The starting design was an antibody Fv modelled against a largely helical surface of YjjP, an inner membrane protein from Gammaproteobacteria.

Target sequence: MMMEQAYQRGVTRACVQTALLLLQHGAESTVVVQMAQRLGIALGVESVECALTANAVVITTLSNQHCITTVRKIPIKASICKW

Starting design: VH: QVQLQESGPGLVKPSETLSLTCTVSGGSSYSFYIAWGWIRQPPGKGLEWIGSIFFYGRAQYNPSLKSRVTISVDTSKNQFSLKMNSMTAADTAVYYCARETVLFTIGERPFLPIAFDYWGQGTLVTVSS VL: QSALTQPPSVSGAPGQRVAISCTGSSANIDDGNYIHWYQQLPRTAPKLLIYGSDKRPSGVPDRFSGSQSGTSASLVITGLQPEDEADYFCQSFDFTLRANVFGTGTKVTVL

This is the structural model for those sequences.
Amino acid sequence: MMMEQAYQRGVTRACVQTALLLLQHGAESTVVVQMAQRLGIALGVESVECALTANAVVITTLSNQHCITTVRKIPIKASICKW
Amino acid sequence: QVQLQESGPGLVKPSETLSLTCTVSGGSSYSFYIAWGWIRQPPGKGLEWIGSIFFYGRAQYNPSLKSRVTISVDTSKNQFSLKMNSMTAADTAVYYCARETVLFTIGERPFLPIAFDYWGQGTLVTVSS
Amino acid sequence: QSALTQPPSVSGAPGQRVAISCTGSSANIDDGNYIHWYQQLPRTAPKLLIYGSDKRPSGVPDRFSGSQSGTSASLVITGLQPEDEADYFCQSFDFTLRANVFGTGTKVTVL
């Protein structure tokens, strides 16, 4: 159903946004992954996979046999506490 | 302002099916982070979550009740419903419907609160032979 | 058996401080998984009192405060008033069960 996929797309974006905010606040990568996964589960998707690279966050949700992936760049400003 | 109202029979015979409806009214904004829940409370006892349903019909259930519970939504009527099969005396309780909100704050400490911010008045369901 | 344990009752005189504990496990209380508190006045529905462990909705007096440490949380009522006599429940989402869980409940009595 097209509305169910729109919902799942929204969950996937929310997971990515949460991961980015956790990174901006200096959270450890294992915490970032756990929190992104927990948000998706709490919002009713079946599973969430989260990959962190040096420059990007990749989140994939699975629900009703559909995978939805979102990729976002990690802002460099999160490290400017030194500069 | 959101208002919730339970409706349904107050008396159910053992082994029969309970059917309750919750009507949502008043400023109900569709929000991505909203689910609609059922919670029950046996007289003089604590609260037990039965299940919640998200927009577009995705539901989560208490694992201890899942085998006999179905929650459904009718968005055209702003209603959601509970069916619970095989009722027993242990199921006698006040049944509440409530709005479940996944609230999170962006800032100094990220967190993931999941709370019930609006409740119906509750309806007593008695299971009696 | 509830995954969140509370004392069955606490009491205090008007003006005093009472505290209610809520004890869970890493599956339902930790640094990224918060506790909510509900007040249930006699013969009424529960009302959200504290969310996110320490935040008050509009209309909740500041004599109610909450905190969380480790796998436990606490609700504190200062300046206890007669109208605070109620049942109080904690609640969180248990990520192992994939379920909302409520605490066992605490009756606050104002002496």

Residues are numbered sequentially along each chain, not by an antibody scheme. VH supplied most of the hydrophobic contact: Phe32 lay against target Tyr7, Gly10 and Val11, while the long CDR-H3 loop reached target Leu21, Leu22, Leu39 and Ala42. Salt bridges joined VH Arg58 to target Glu46 and VL Asp30 to target Arg38. All structures and binding effects here were computed by a prediction model, not measured.

## Mutant 1: VL Gly32 and Phe95

Changing VL Gly32 to Glu and VL Phe95 to Leu was predicted to be strongly deleterious. Gly32 had grazed target Met35 and Arg38, and Phe95 had rested against Arg38 and Ile41. The model could not place the mutant reliably, so neither change could be singled out. The starting design remained the incumbent, the best so far.

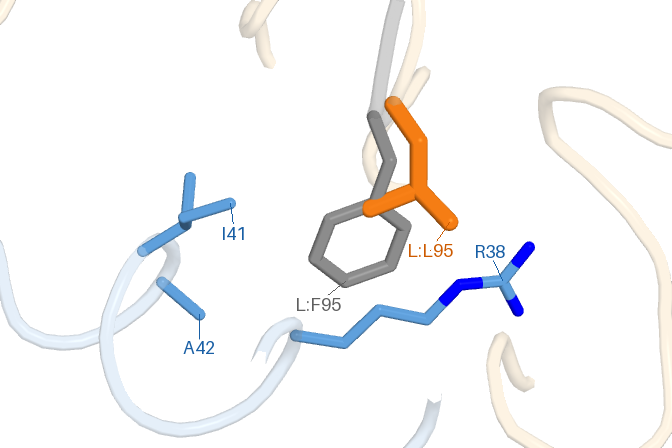
VL Phe95 (gray) to Leu (orange), overlaid on the earlier pose, with target Arg38, Ile41 and Ala42 in blue. Each close-up shows one of several predicted models, with close polar atoms joined by dashes; only those that persist from model to model count as bonds in the text.

## Mutant 2: VL Phe93

VL Phe93 to Leu made the antibody far less likely to bind, by the model. This CDR-L3 ring had covered target Ala42, and no dependable pose emerged without it. Alanine projects very little, so leucine may have been too short to meet it.

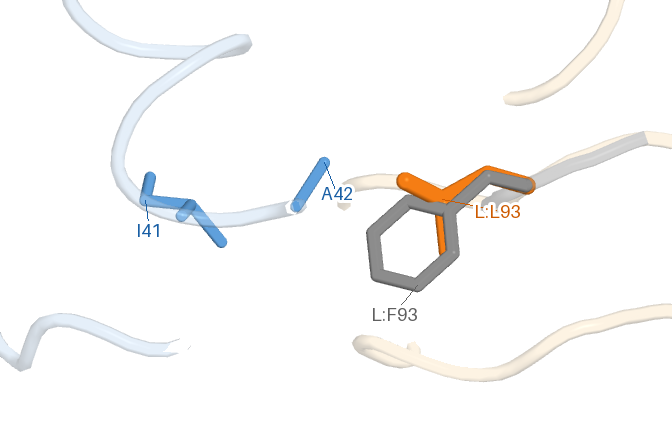
VL Phe93 to Leu, overlaid on the earlier pose beside target Ile41 and Ala42.

## Mutant 3: VH Tyr56 and Arg58

In CDR-H2, VH Tyr56 to Phe with VH Arg58 to Gln was predicted to be neutral. Phenylalanine kept the contacts with target Met3 and Tyr7. Glutamine settled against Tyr7, giving up arginine's salt bridge to target Glu46 and its hydrogen bonds to Ser63 and the Gly44 backbone. Those polar links were apparently replaceable, but the incumbent stayed.

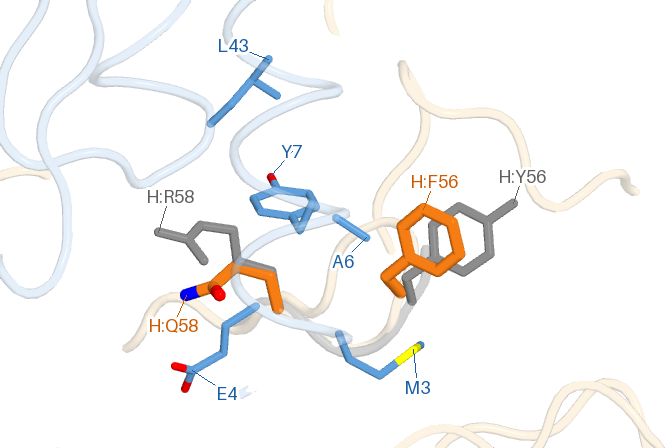
VH Arg58 to Gln and Tyr56 to Phe near target Met3, Tyr7 and Leu43, with the old binder overlaid on the new pose.

## Mutant 4: VH Phe32, Arg58 and Gly107

A mutant combining VH Phe32 to Arg, Arg58 to Asn and Gly107 to Thr was predicted to bind much more weakly. Its placement was too uncertain to read contacts from. A charge beside target Val11, loss of the Glu46 salt bridge, or a branched residue where glycine's backbone had bonded to target His25 could each have contributed.

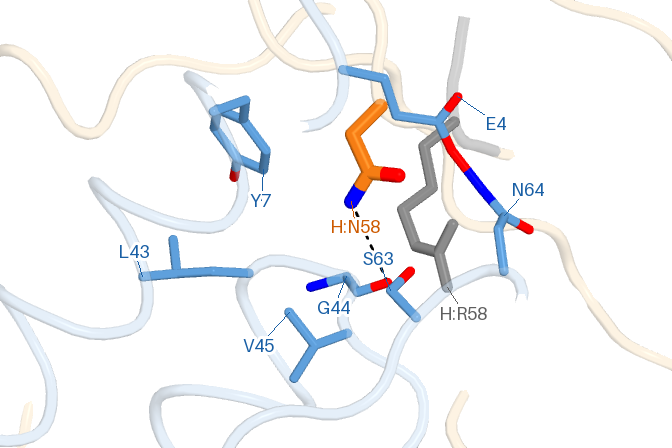
VH Arg58 to Asn, with target residues including Gly44, Ser63 and Asn64.

## Mutant 5: VH Tyr56 and Glu108, VL Gly32

Together, VH Tyr56 to Lys, VH Glu108 to Thr and VL Gly32 to Asp were predicted to be harmful. Tyr56 had leaned on target Met3 and Tyr7, whereas Glu108 had only brushed His25, and Gly32 had skimmed Met35 and Arg38. With no trustworthy pose for the mutant, the cause stayed unclear.

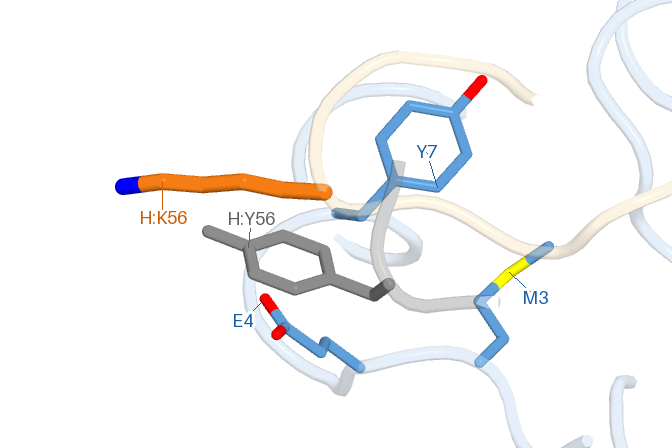
VH Tyr56 to Lys beside target Met3, Glu4 and Tyr7.

## Mutant 6: VH Gln60 and VL Phe95

VH Gln60 to Arg plus VL Phe95 to Tyr was predicted to be beneficial, and this mutant became the incumbent. Glutamine had hydrogen-bonded to the target backbone at Ile41, and arginine did so at Ala42. Tyrosine preserved the ring contact with target Arg38 and Ile41, while target Ala14 switched partners from VH Tyr33 to VH Phe32. Arginine may suit the exposed carbonyls near a helix end, although neither change was tested alone.

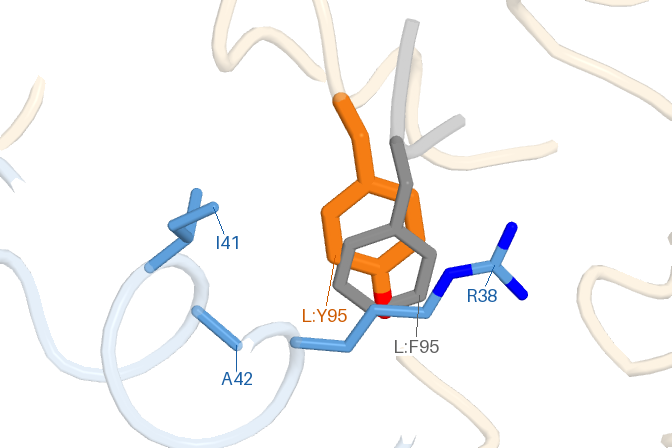
VL Phe95 to Tyr beside target Arg38, Ile41 and Ala42.

## Mutant 7: VH Phe32

With VH Phe32 changed to Leu, the antibody was predicted to bind more tightly, and the change was kept. This CDR-H1 residue still met target Tyr7, Gly10 and Val11, but no longer Ala14 or Leu43. Since it touched less, the gain may have come from an easier fit against the helix.

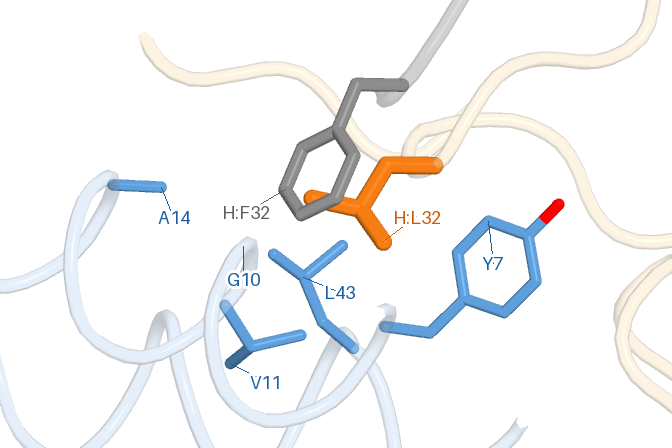
VH Phe32 to Leu among target Tyr7, Gly10, Val11, Ala14 and Leu43.

## Mutant 8: VH Phe55, Phe104 and Leu112

The combination of VH Phe55 to Glu, Phe104 to Leu and Leu112 to Val was predicted to be deleterious. Phe55 had contacted target Tyr7; Phe104 had covered Thr18, Leu22 and Met35; and Leu112 had met Arg38 and Leu39. Their replacements managed only a glancing touch from Leu104 to target Leu39. Hydrogen bonds from VH Arg58 to target Ser63 and VL Arg98 to the Val45 backbone also vanished, suggesting a wider loosening.

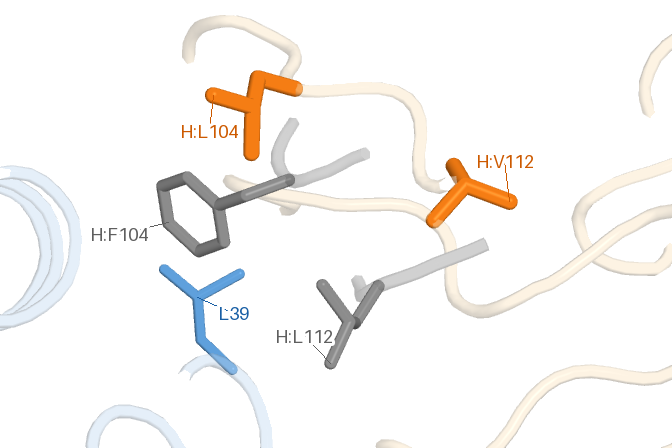
VH Phe104 to Leu and Leu112 to Val near target Leu39, with the old binder overlaid on the new pose.

## Mutant 9: VH Phe55, Phe111 and Ala115

VH Phe55 to Glu, this time with VH Phe111 to Lys and Ala115 to Tyr, was predicted to be helpful, and all three entered the incumbent. Position 55 drew back to a faint contact with target Tyr7, position 111 still only grazed Met35, and position 115 had no consistent target partner before or after. The contacts did not explain the gain.

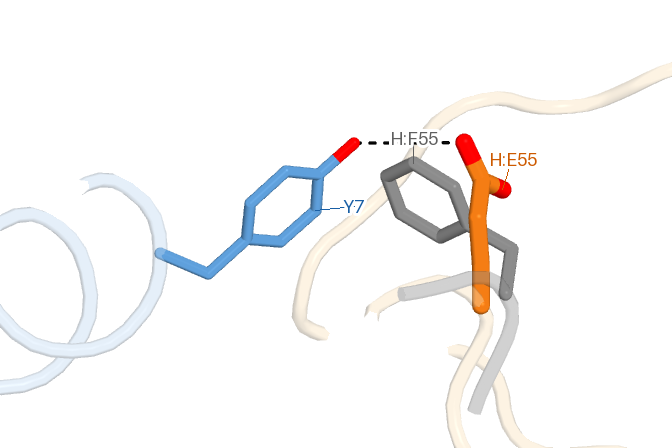
VH Phe55 to Glu beside target Tyr7.

## Mutant 10: VH Phe104 and Leu112

On this incumbent, VH Phe104 to Leu and Leu112 to Val were predicted to be harmless, though they were not adopted. Leu104 kept target Thr18 but lost Leu22 and Met35, while Val112 retained Met35, Arg38 and Leu39. VL Tyr95 picked up target Ala42. This sequence differed from mutant 8 only by VH Lys111 and Tyr115, so one or both may have helped CDR-H3 accommodate smaller side chains.

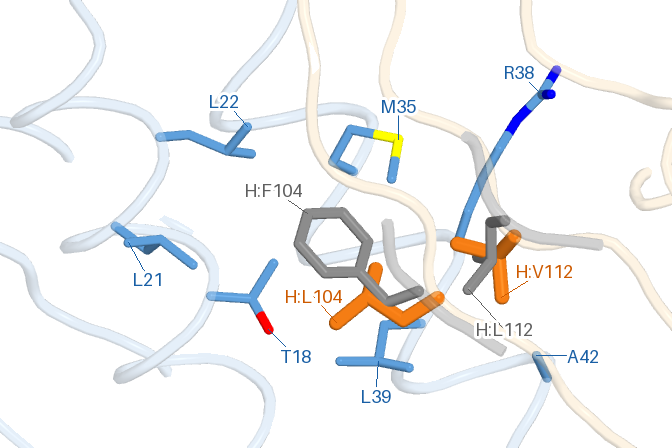
VH Leu112 to Val and Phe104 to Leu, with target residues including Thr18, Leu22, Met35 and Leu39.

## Mutant 11: VL Tyr95

VL Tyr95 to Met left the antibody about as likely to bind, by the model, and tyrosine stayed. Methionine lay against the same target residues, Arg38 and Ile41, suggesting that a long, flexible hydrophobic chain could stand in for the ring.

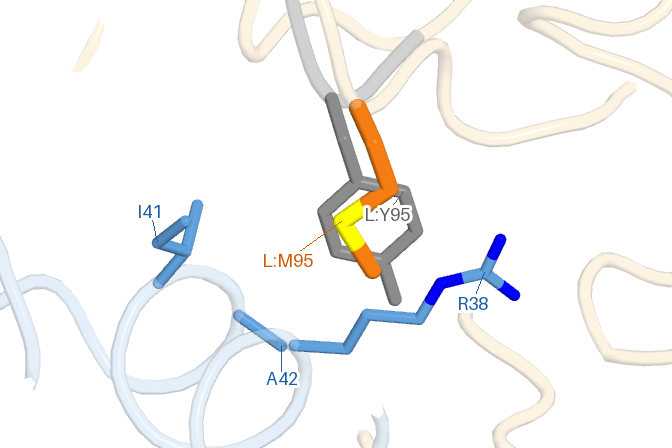
VL Tyr95 to Met beside target Arg38, Ile41 and Ala42.

## Mutant 12: VH Tyr56 and VL Arg98

Pairing VH Tyr56 to Gly with VL Arg98 to Lys was predicted to be neutral, so the incumbent stood. Glycine lost most of the contact with target Glu4 and Tyr7, along with a hydrogen bond to the Leu43 backbone. Lysine, like arginine, touched target Ile41 and bonded to the Glu46 backbone. VH Arg60 lost its bond to target Ala42, but it and VL Phe93 gained contact with Ile41, perhaps compensating.

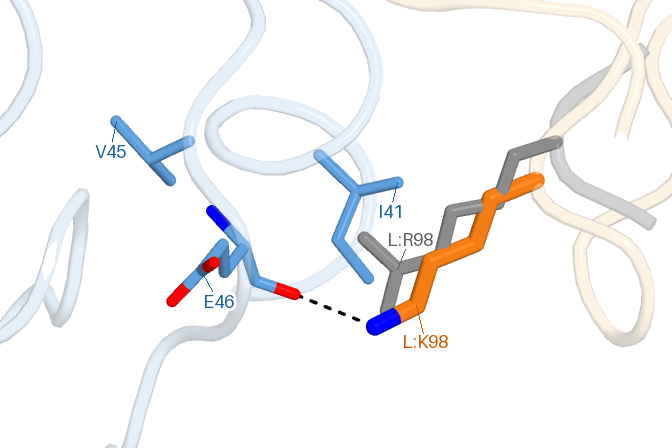
VL Arg98 to Lys beside target Ile41, Val45 and Glu46.

## Mutant 13: VH Tyr30 and Pro110

The mutant carrying VH Tyr30 to Ile and Pro110 to Ile was predicted to bind more weakly. Position 30 lost its light touch on target Tyr7. Ile110 kept proline's contacts with target Leu22 and Met35 and added Thr18, but VH Phe104 came away from Met35. Proline's rigidity may have shaped the loop, although the two changes were not separated.

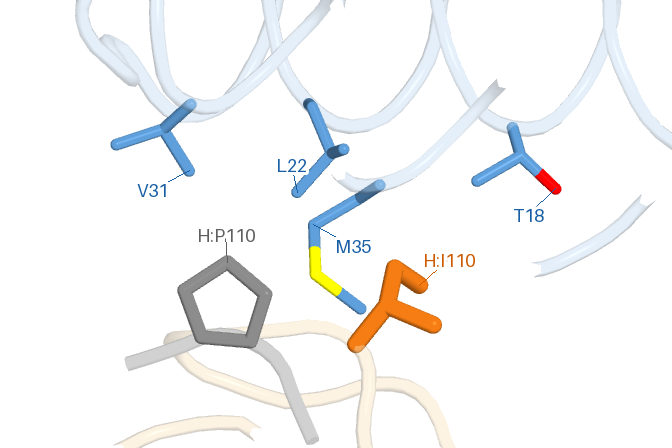
VH Pro110 to Ile among target Thr18, Leu22, Val31 and Met35.

## Mutant 14: VH Ile114

VH Ile114 to Leu was predicted to be very harmful. Both side chains contacted target Ala42 from CDR-H3, so the contacts offered no explanation. Isoleucine branches closer to the backbone, which may have mattered for local fit or loop shape.

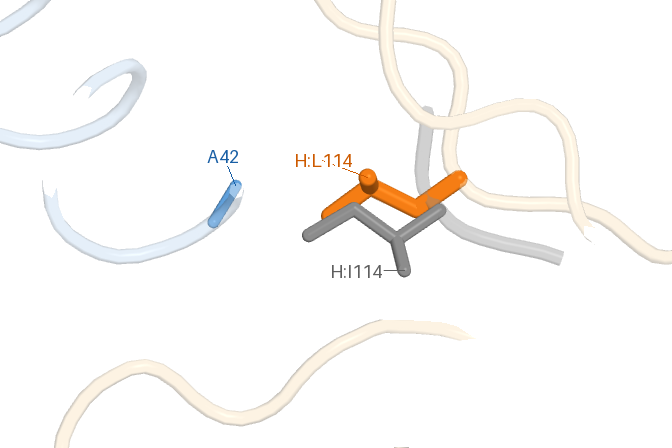
VH Ile114 to Leu beside target Ala42.

## Mutant 15: VH Phe54 and Val102

After VH Phe54 to Val and Val102 to Tyr, the antibody was much less likely to bind, by the model. Position 54 left target Leu43 and Gly44 for Tyr7, and position 102 kept Leu43 but lost Ala42. VH Ile114 also lost target Ala42, while VH Arg60 traded its bond to the Ile41 backbone for contact with Gly44. Shrinking one side chain and enlarging another probably unseated the antibody around this helix end.

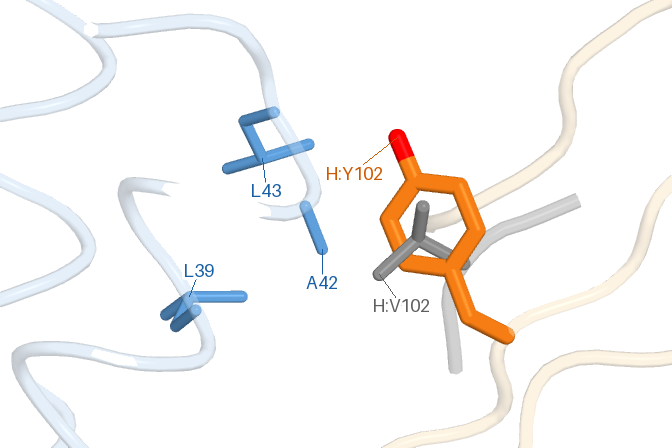
VH Val102 to Tyr beside target Leu39, Ala42 and Leu43.

## The final design and what the target wants

The best design overall was mutant 9, predicted to bind far more tightly than the start and modelled with a confident interface. It carried VH Leu32, Glu55, Arg60, Lys111 and Tyr115, together with VL Tyr95.

Final design: VH: QVQLQESGPGLVKPSETLSLTCTVSGGSSYSLYIAWGWIRQPPGKGLEWIGSIFEYGRARYNPSLKSRVTISVDTSKNQFSLKMNSMTAADTAVYYCARETVLFTIGERPKLPIYFDYWGQGTLVTVSS VL: QSALTQPPSVSGAPGQRVAISCTGSSANIDDGNYIHWYQQLPRTAPKLLIYGSDKRPSGVPDRFSGSQSGTSASLVITGLQPEDEADYFCQSFDYTLRANVFGTGTKVTVL

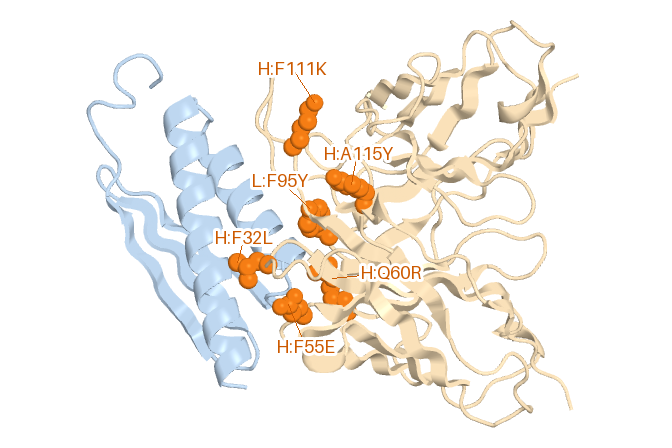
The whole final complex, with the target pale blue, the binder pale orange and side chains that differ from the start as orange spheres.

The predictions favored a closely fitted hydrophobic surface around target Ala42 and Leu43. The clearest cases were isoleucine at VH 114 and phenylalanine at VL 93, where even leucine was very costly. VH Phe54 and Val102 also looked worth keeping, though they were only changed together. Against target Tyr7, Gly10 and Val11, the model preferred leucine to phenylalanine at VH 32. Hydrophobic VH Phe104, Ile106, Pro110 and Leu112 covered the patch around target Leu22, Met35 and Leu39.

At the polar edge, the favored design offered VH Arg60 to the target backbone and VL Asp30 to target Arg38. The predictions allowed Tyr or Met at VL 95 and Arg or Lys at VL 98, and neither VH Tyr56 nor Arg58 appeared essential. They argued against reshaping the side chains around target Ala42, and for caution in placing a charge at VH 32, replacing VH Pro110, or shrinking VH 104 and 112 without regard to the rest of the loop.